The starting design is a nanobody that sits against a largely helical face of a bacterial anti-sigma factor antagonist.

Target sequence: MTISTKISNDGKELTIKVEGRFDFNAHREFRAAYEQAKSNSTKFVVDMAETDYMDSSALGMLLLLREKVGGDNANISIVKCKPEIRQIFDISNFKHMFHIE

Starting design: DVQLVESGGGLVQPGGSLRLSCAASGDISNALFMGWYRQAPGKQRELVATILSSGSTFYADSVKGRFTISRDNAKNTVYLQMNSLRPEDTAVYYCNAFFEYSEDDAGDYWGQGTLVTVSS

Predicted complex (target, then binder):
């Protein structure tokens, strides 16, 4: 599991890339990623191109991210999901809270 | 470390109601989030509802408007009120909680499940 971040040139977009397993072990690094950059960013991208596994802890962590960065006003995209992970988002209410691409 | 025990499952007719309870051995005020999942025979376990430490709630599309998650911190219990039950709601329902005691001391916990059968 690896969490990395990239901030856009204008500082307004934070990309959080999750590699490997997105489970309870990612909690500390995932929270650090968005709490550190919150003061500068208005758009958040969770890049899951290299995410091989996701469980209930990951869903909870995504909901915590949303609450922290704006709740109903949050601008969060989840991108590049593998099919099995995309299916998890499809059966939940996540498309109403996140932009799933 | 933390034990979660579900109760309240059973047999109910379509259109009926049940209330599930999840009693925790640990103080649920330390839970970052708690939720309910379900697994029907031959299907993957799926999220039903989640409640965050803030009190914010989230529901799967299939249950929104029919199910309500709530918690009672004094009783260390999370509830799932299930109304307008349908045969497709038949599943084993599992309580889940994610506790954080410190930056390096967090845990993801599951109950053993309670069976809900909705039969016409």
């Amino acid at each position: 599991m690896t969490i990395s971040t990239k901030i856009s040139n204008d500082g307004k977009e934070l990309t959080i890339k999750v590699e490997g397993r997105f489970d309870f072990n990612a909690h500390r690094e995932f929270r650090a990623a968005y709490e550190q950059a919150k003061s500068n960013s208005t758009k958040f991208v969770v890049d899951m191109a290299e995410t091989d596994y996701m469980d209930s802890s990951a869903l909870g962590m995504l909901l915590l991210l949303r609450e922290k960065v704006g709740g109903d006003n949050a601008n969060i995209s989840i991108v590049k999901c593998k099919p099995e992970i995309r299916q998890i988002f499809d059966i939940s209410n996540f498309k109403h809270m996140f932009h799933i691409e | 470390d933390v034990q979660l025990v579900e109760s309240g499952g059973g047999l109910v007719q379509p259109g009926g109601s049940l209330r599930l309870s999840c009693a925790a051995s640990g103080d649920i005020s330390n839970a970052l989030f708690m939720g309910w999942y379900r697994q029907a025979p031959g299907k993957q376990r799926e999220l039903v509802a989640t409640i965050l430490s803030s009190g914010s709630t989230f529901y799967a599309d299939s249950v929104k408007g029919r199910f309500t998650i709530s918690r009672d911190n004094a009783k260390n219990t999370v509830y799932l009120q299930m109304n307008s039950l349908r045969p497709e709601d038949t599943a084993v329902y599992y309580c889940n909680a994610f506790f954080e005691y410190s930056e390096d001391d967090a845990g993801d916990y599951w109950g053993q499940g309670t069976l809900v059968t909705v039969s016409s």

Numbering is sequential along each chain, with no antibody scheme, and residues are the binder's unless marked as the target's. CDR1 and CDR2 cover a hydrophobic patch around target L63 and L64, CDR3 reaches target F24, H27, R28 and R31, and framework Y37 and W110 rest on target S56. All structures and binding effects here are computed, not measured. Each mutant is built on the incumbent, the best design so far.

The first mutant, N96L, replaces a CDR3 residue that only grazes target S56. The replacement sharply decreases predicted affinity. No reliable pose emerges, perhaps because leucine is a poor partner for the serine hydroxyl.

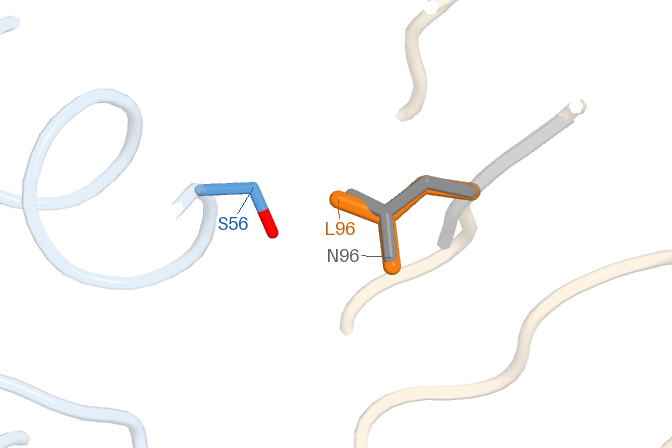
N96L overlaid on the earlier pose near target S56, with the old side chain gray, the new one orange and target residues blue. Each close-up shows one of several predicted models, with close polar atoms joined by dashes; a bond that most other predictions lack is treated as absent in the text.

The next mutant combines N30S, D104G and D108E. N30 has no steady contact, D104 forms a salt bridge with target R28, and D108 touches target F24 and hydrogen-bonds to target S57. Its predicted binding outperforms the start, and it becomes the incumbent. E108 hydrogen-bonds to target S56 and S57, including the S57 backbone, though it remains near acidic target D55. D105 takes over the salt bridge, and F98 gains target M61. Glutamate's longer reach may help, but no replacement is isolated.

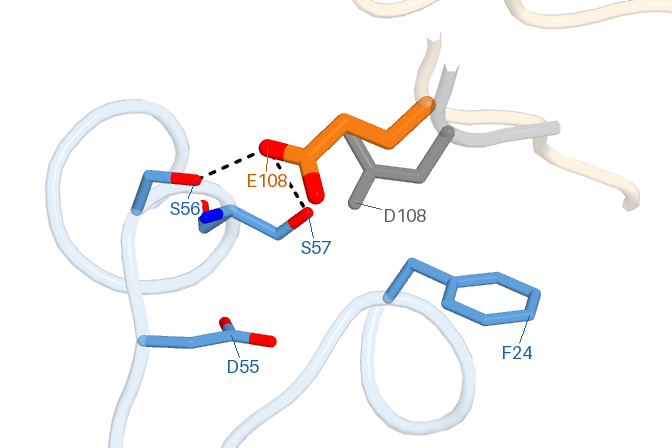
D108E with target F24, D55, S56 and S57.

L32P, S56D, F58L and D105R alter contacts with target L64, E67, L63/M97 and R28, respectively. The complex is predicted to bind far less tightly than the incumbent. The mutant has no dependable pose, plausibly because D56 and R105 would each face a like charge.

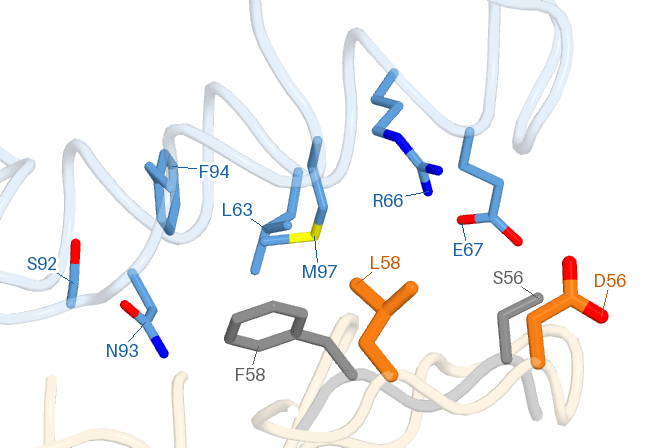
F58L and S56D with target L63, R66, E67 and M97.

L52I and F58Y change two residues lying on target L63, alongside E100D at target H27 and R31 and G104L at the interface's edge. Swap these in and the binder ends up much weaker in the prediction. I52 trades target L63 for L64, Y58 hydrogen-bonds to target E67, and D100 adds a salt bridge to target R28. However, hydrogen bonds from S54 to target E67 and from the E103 backbone to target R28 disappear, which may outweigh those gains.

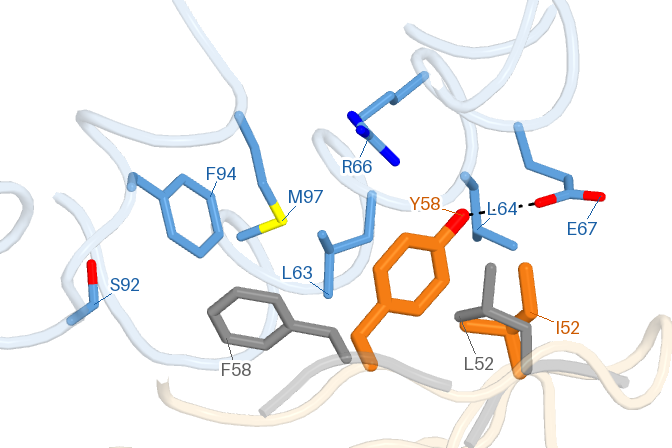
F58Y and L52I with target L63, L64, E67 and M97.

L52G, S56K and A106D replace residues that contact target L63/E67, E67 and H27, respectively. This mutant is a far worse predicted binder than the incumbent and cannot be placed with confidence. Glycine removes a hydrophobic side chain, a loss that a lysine near target E67 may be unable to offset.

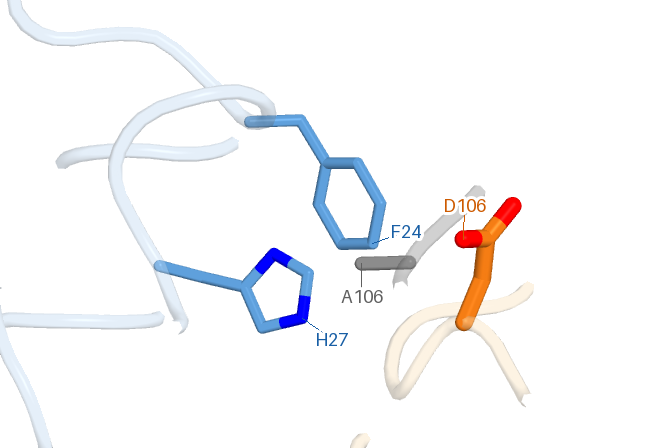
A106D with target F24 and H27.

In L32M, S56R, F98S and E103L, the old residues touch target L64, E67, F24/H27/S57/M61 and R28, in that order. The changes greatly decrease predicted affinity. M32 extends to target F24 and H27, and R56 pairs with target E67 and D72 but approaches the positive target R66. S98 retains only target F24, while the E100 hydrogen bond and D105 salt bridge vanish. Losing the ring at 98 is one likely cost.

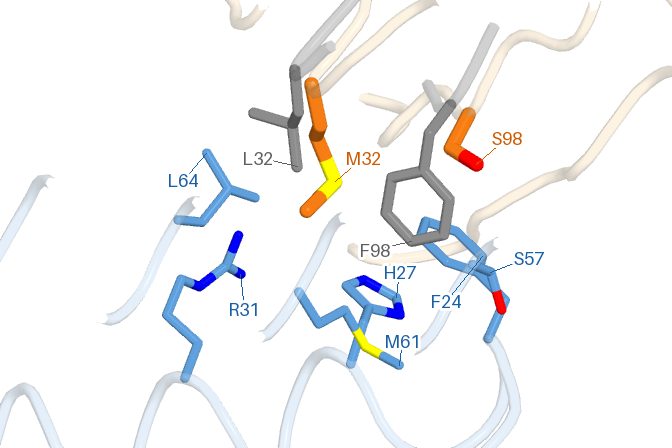
F98S and L32M with target F24, H27, S57 and L64.

F33I, E100R and E108L replace a ring on target S57, G60 and L64 and two glutamates that bond to target H27/R31 and S56/S57. Predicted binding falls far short of the incumbent's. The pose shifts: I33 lies on target L59, G60 and L63, R100 turns to target E67, and T50 and L52 leave target L63. Charge reversal at 100 and the loss of hydrogen bonding at 108 probably unseat CDR3.

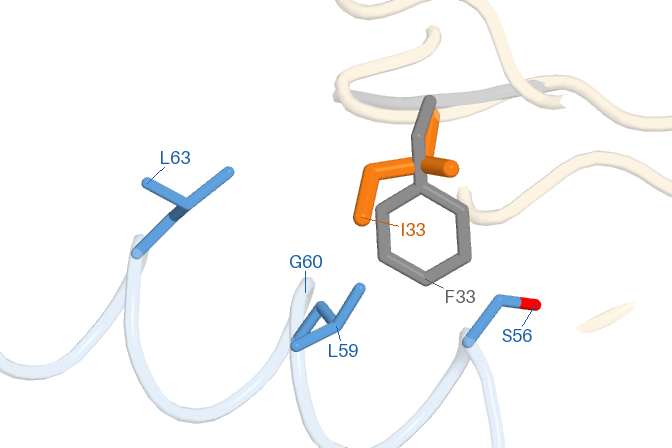
F33I, with the earlier binder overlaid on the new pose, near target L59, G60 and L63.

T50S and L52I alter two contacts with target L63, while N96S and G104L alter residues that only brush the target. The modelled complex binds much less tightly. With no trustworthy pose, the cause is unresolved, though reshaped packing around target L63 is a candidate.

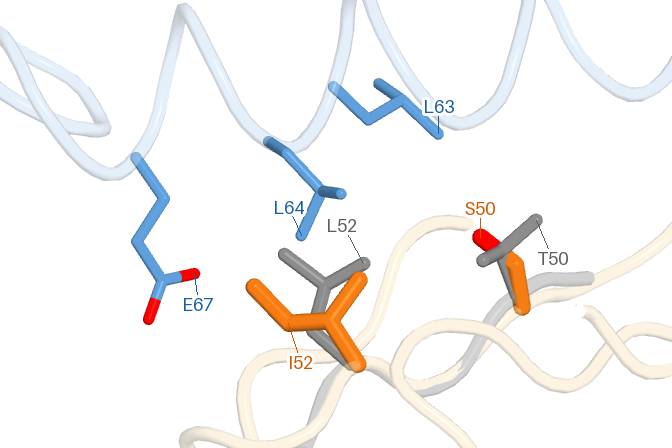
L52I and T50S overlaid on the earlier pose near target L63, L64 and E67.

F58Y and F98M change the rings on target L63/M97 and F24/H27/S57/M61, and G104D restores the starting aspartate near target R28. Swapping these in leaves a weaker predicted binder. Y58 keeps its partners, but M98 holds only target F24 and H27. D104 does not recover its salt bridge, D105 loses its own, and A106 leaves target H27, suggesting a looser CDR3.

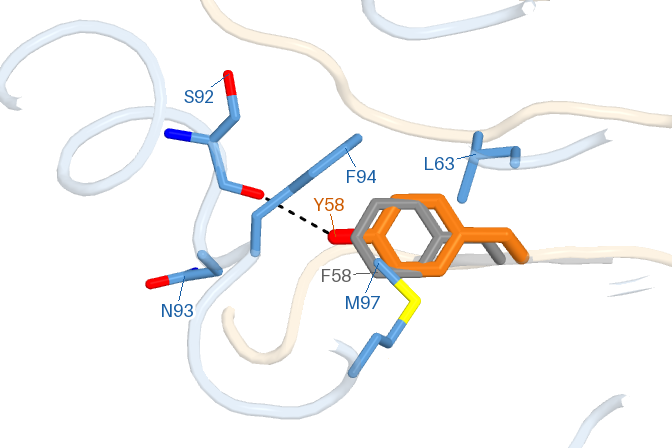
F58Y with target L63, F94 and M97.

F99Y adds a hydroxyl to a residue with no steady target contact. The mutant is predicted to be about as good a binder as the incumbent and is not carried forward. Y99 also stays off the target, which probably explains the indifference.

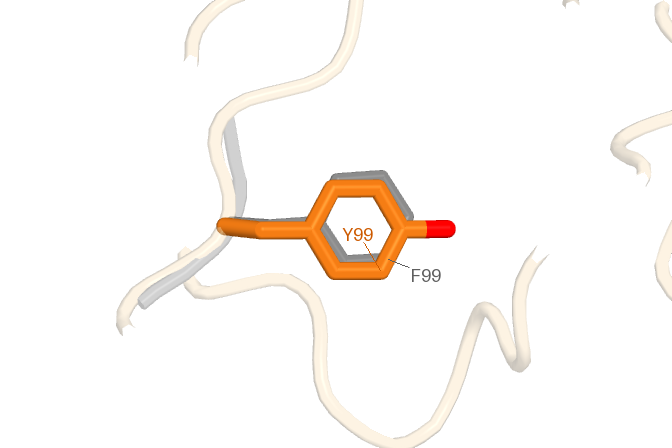
F99Y, with no target residue close enough to be drawn.

L32I, F33N, T50H and L52V together rework the residues covering target G60, L63 and L64. They decrease predicted affinity by a wide margin. No credible pose is found, possibly because polar or differently shaped side chains cover this nonpolar patch poorly.

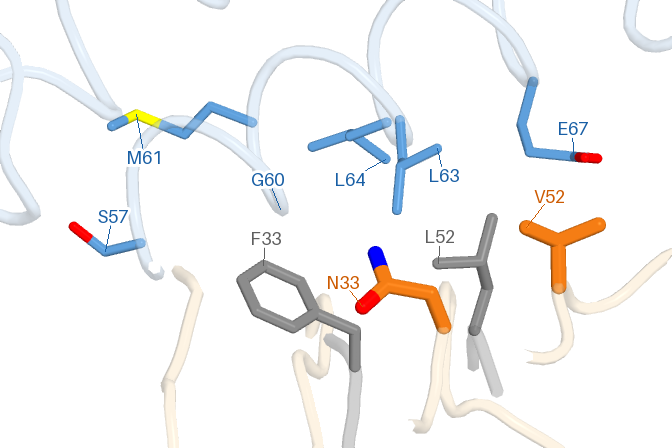
F33N and L52V with target G60, L63, L64 and E67.

T50H alone changes a small residue resting on target L63. Its computed binding greatly underperforms the incumbent's. H50 still touches that leucine, yet the distant D105 salt bridge and the F98 contact with target M61 are lost. The bulkier ring may disturb how the whole binder sits.

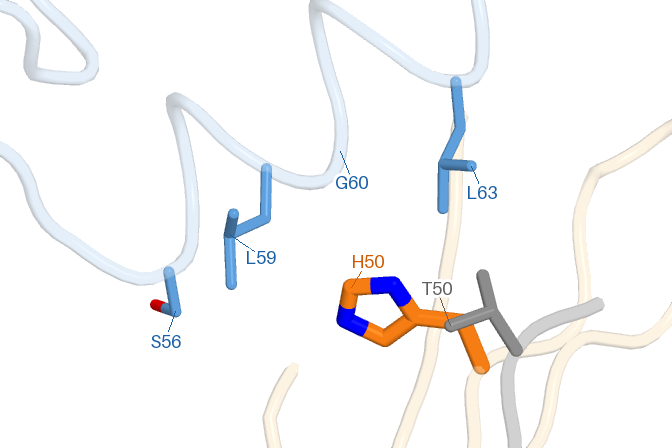
T50H with target S56, L59, G60 and L63.

The next mutant carries S53K, S56P, F98L and A106G. S53 has no steady contact, S56 hydrogen-bonds to target E67, and F98 and A106 both lie against target H27. The complex is expected to bind far less tightly. The pose moves, L98 lands on target L63 and L64, and L32, F33 and Y37 lose contacts. Removing the hydroxyl at 56 and the ring at 98 may release two anchors at once.

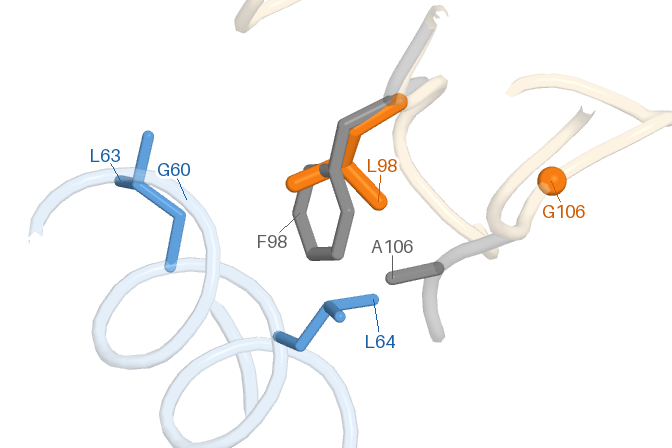
F98L and A106G, with the earlier binder overlaid on the new pose, near target G60, L63 and L64.

F33N, S56D, E100D and D105S change residues meeting target S57/G60/L64, E67, H27/R31 and R28, respectively. With these swapped in, the binder is predicted to be much weaker, and its pose is indeterminate. Lost aromatic packing, repulsion from target E67 and a missing salt bridge could all contribute.

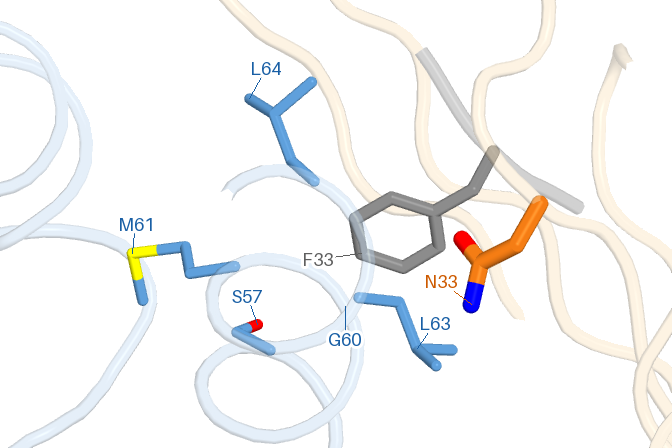
F33N with target S57, G60, L63 and L64.

E103D shortens a residue that hydrogen-bonds to target R28 through its backbone. This mutant is a better predicted binder and becomes the incumbent. The backbone bond persists, and E108 now lies against target F24. The shorter acid may let the loop settle, although the contacts explain little of the gain.

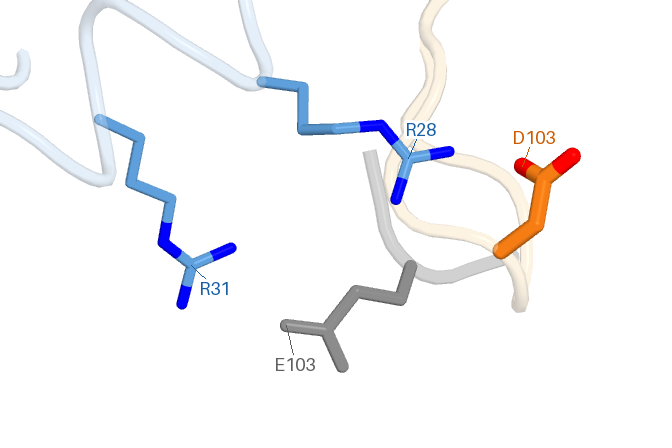
E103D with target R28 and R31.

S53K and Y101D change residues without steady contacts, while A106G and G107S change residues that lie on target H27 and skim target F24, respectively. Together they increase predicted affinity and are kept. K53 and D101 stay off the target, and G106 and S107 touch it only lightly. F98 leaves target M61 and E108 leaves target F24, so the contacts do not account for the improvement. Since S53K and A106G appear here too, the earlier decline alongside them more likely reflects S56P or F98L.

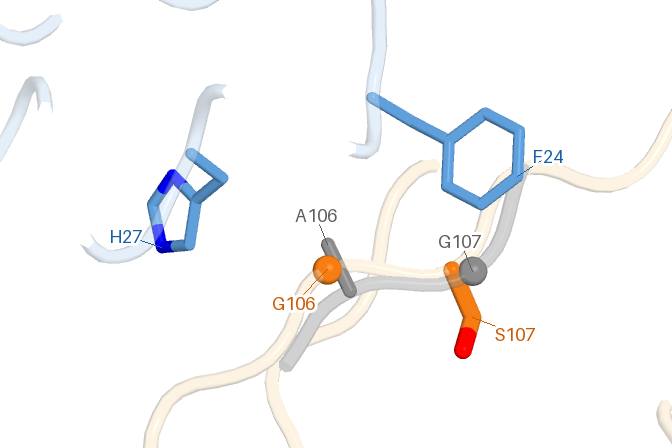
A106G and G107S with target F24 and H27.

This mutant is the best overall, with a confidently modelled interface and far stronger predicted binding than the start. It carries N30S, S53K, Y101D, E103D, D104G, A106G, G107S and D108E.

Final design: DVQLVESGGGLVQPGGSLRLSCAASGDISSALFMGWYRQAPGKQRELVATILKSGSTFYADSVKGRFTISRDNAKNTVYLQMNSLRPEDTAVYYCNAFFEDSDGDGSEYWGQGTLVTVSS

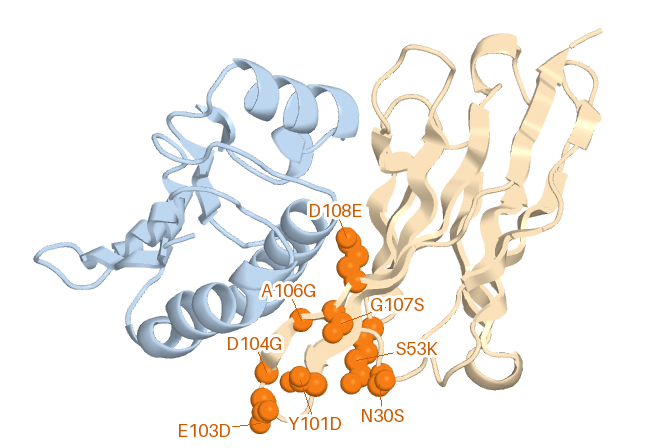
The final complex, with the target pale blue, the binder pale orange and side chains that differ from the start as orange spheres.

For this target, the predictions favor hydrophobic L32, F33, L52 and F58, with compact T50, over the patch formed by target G60, L63, L64 and M97, and aromatic F98 against target F24 and H27. Around this core they favor small hydroxyls at 54 and 56 for target E67, acids at 100 and 105 for target R31 and R28, and aspartate at 103. Target S56 and S57 are best served by polar N96 and E108, with Y37 and W110 packed alongside.

The predictions argue most directly against leucine at 96 and histidine at 50, each tested alone. Evidence from combined replacements also discourages removing the rings at 33 and 98, reversing the CDR3 charges, or placing a charge or proline at 56. The predicted gains come with changes mostly in CDR3, at positions 101 to 108, while the hydrophobic core stays intact.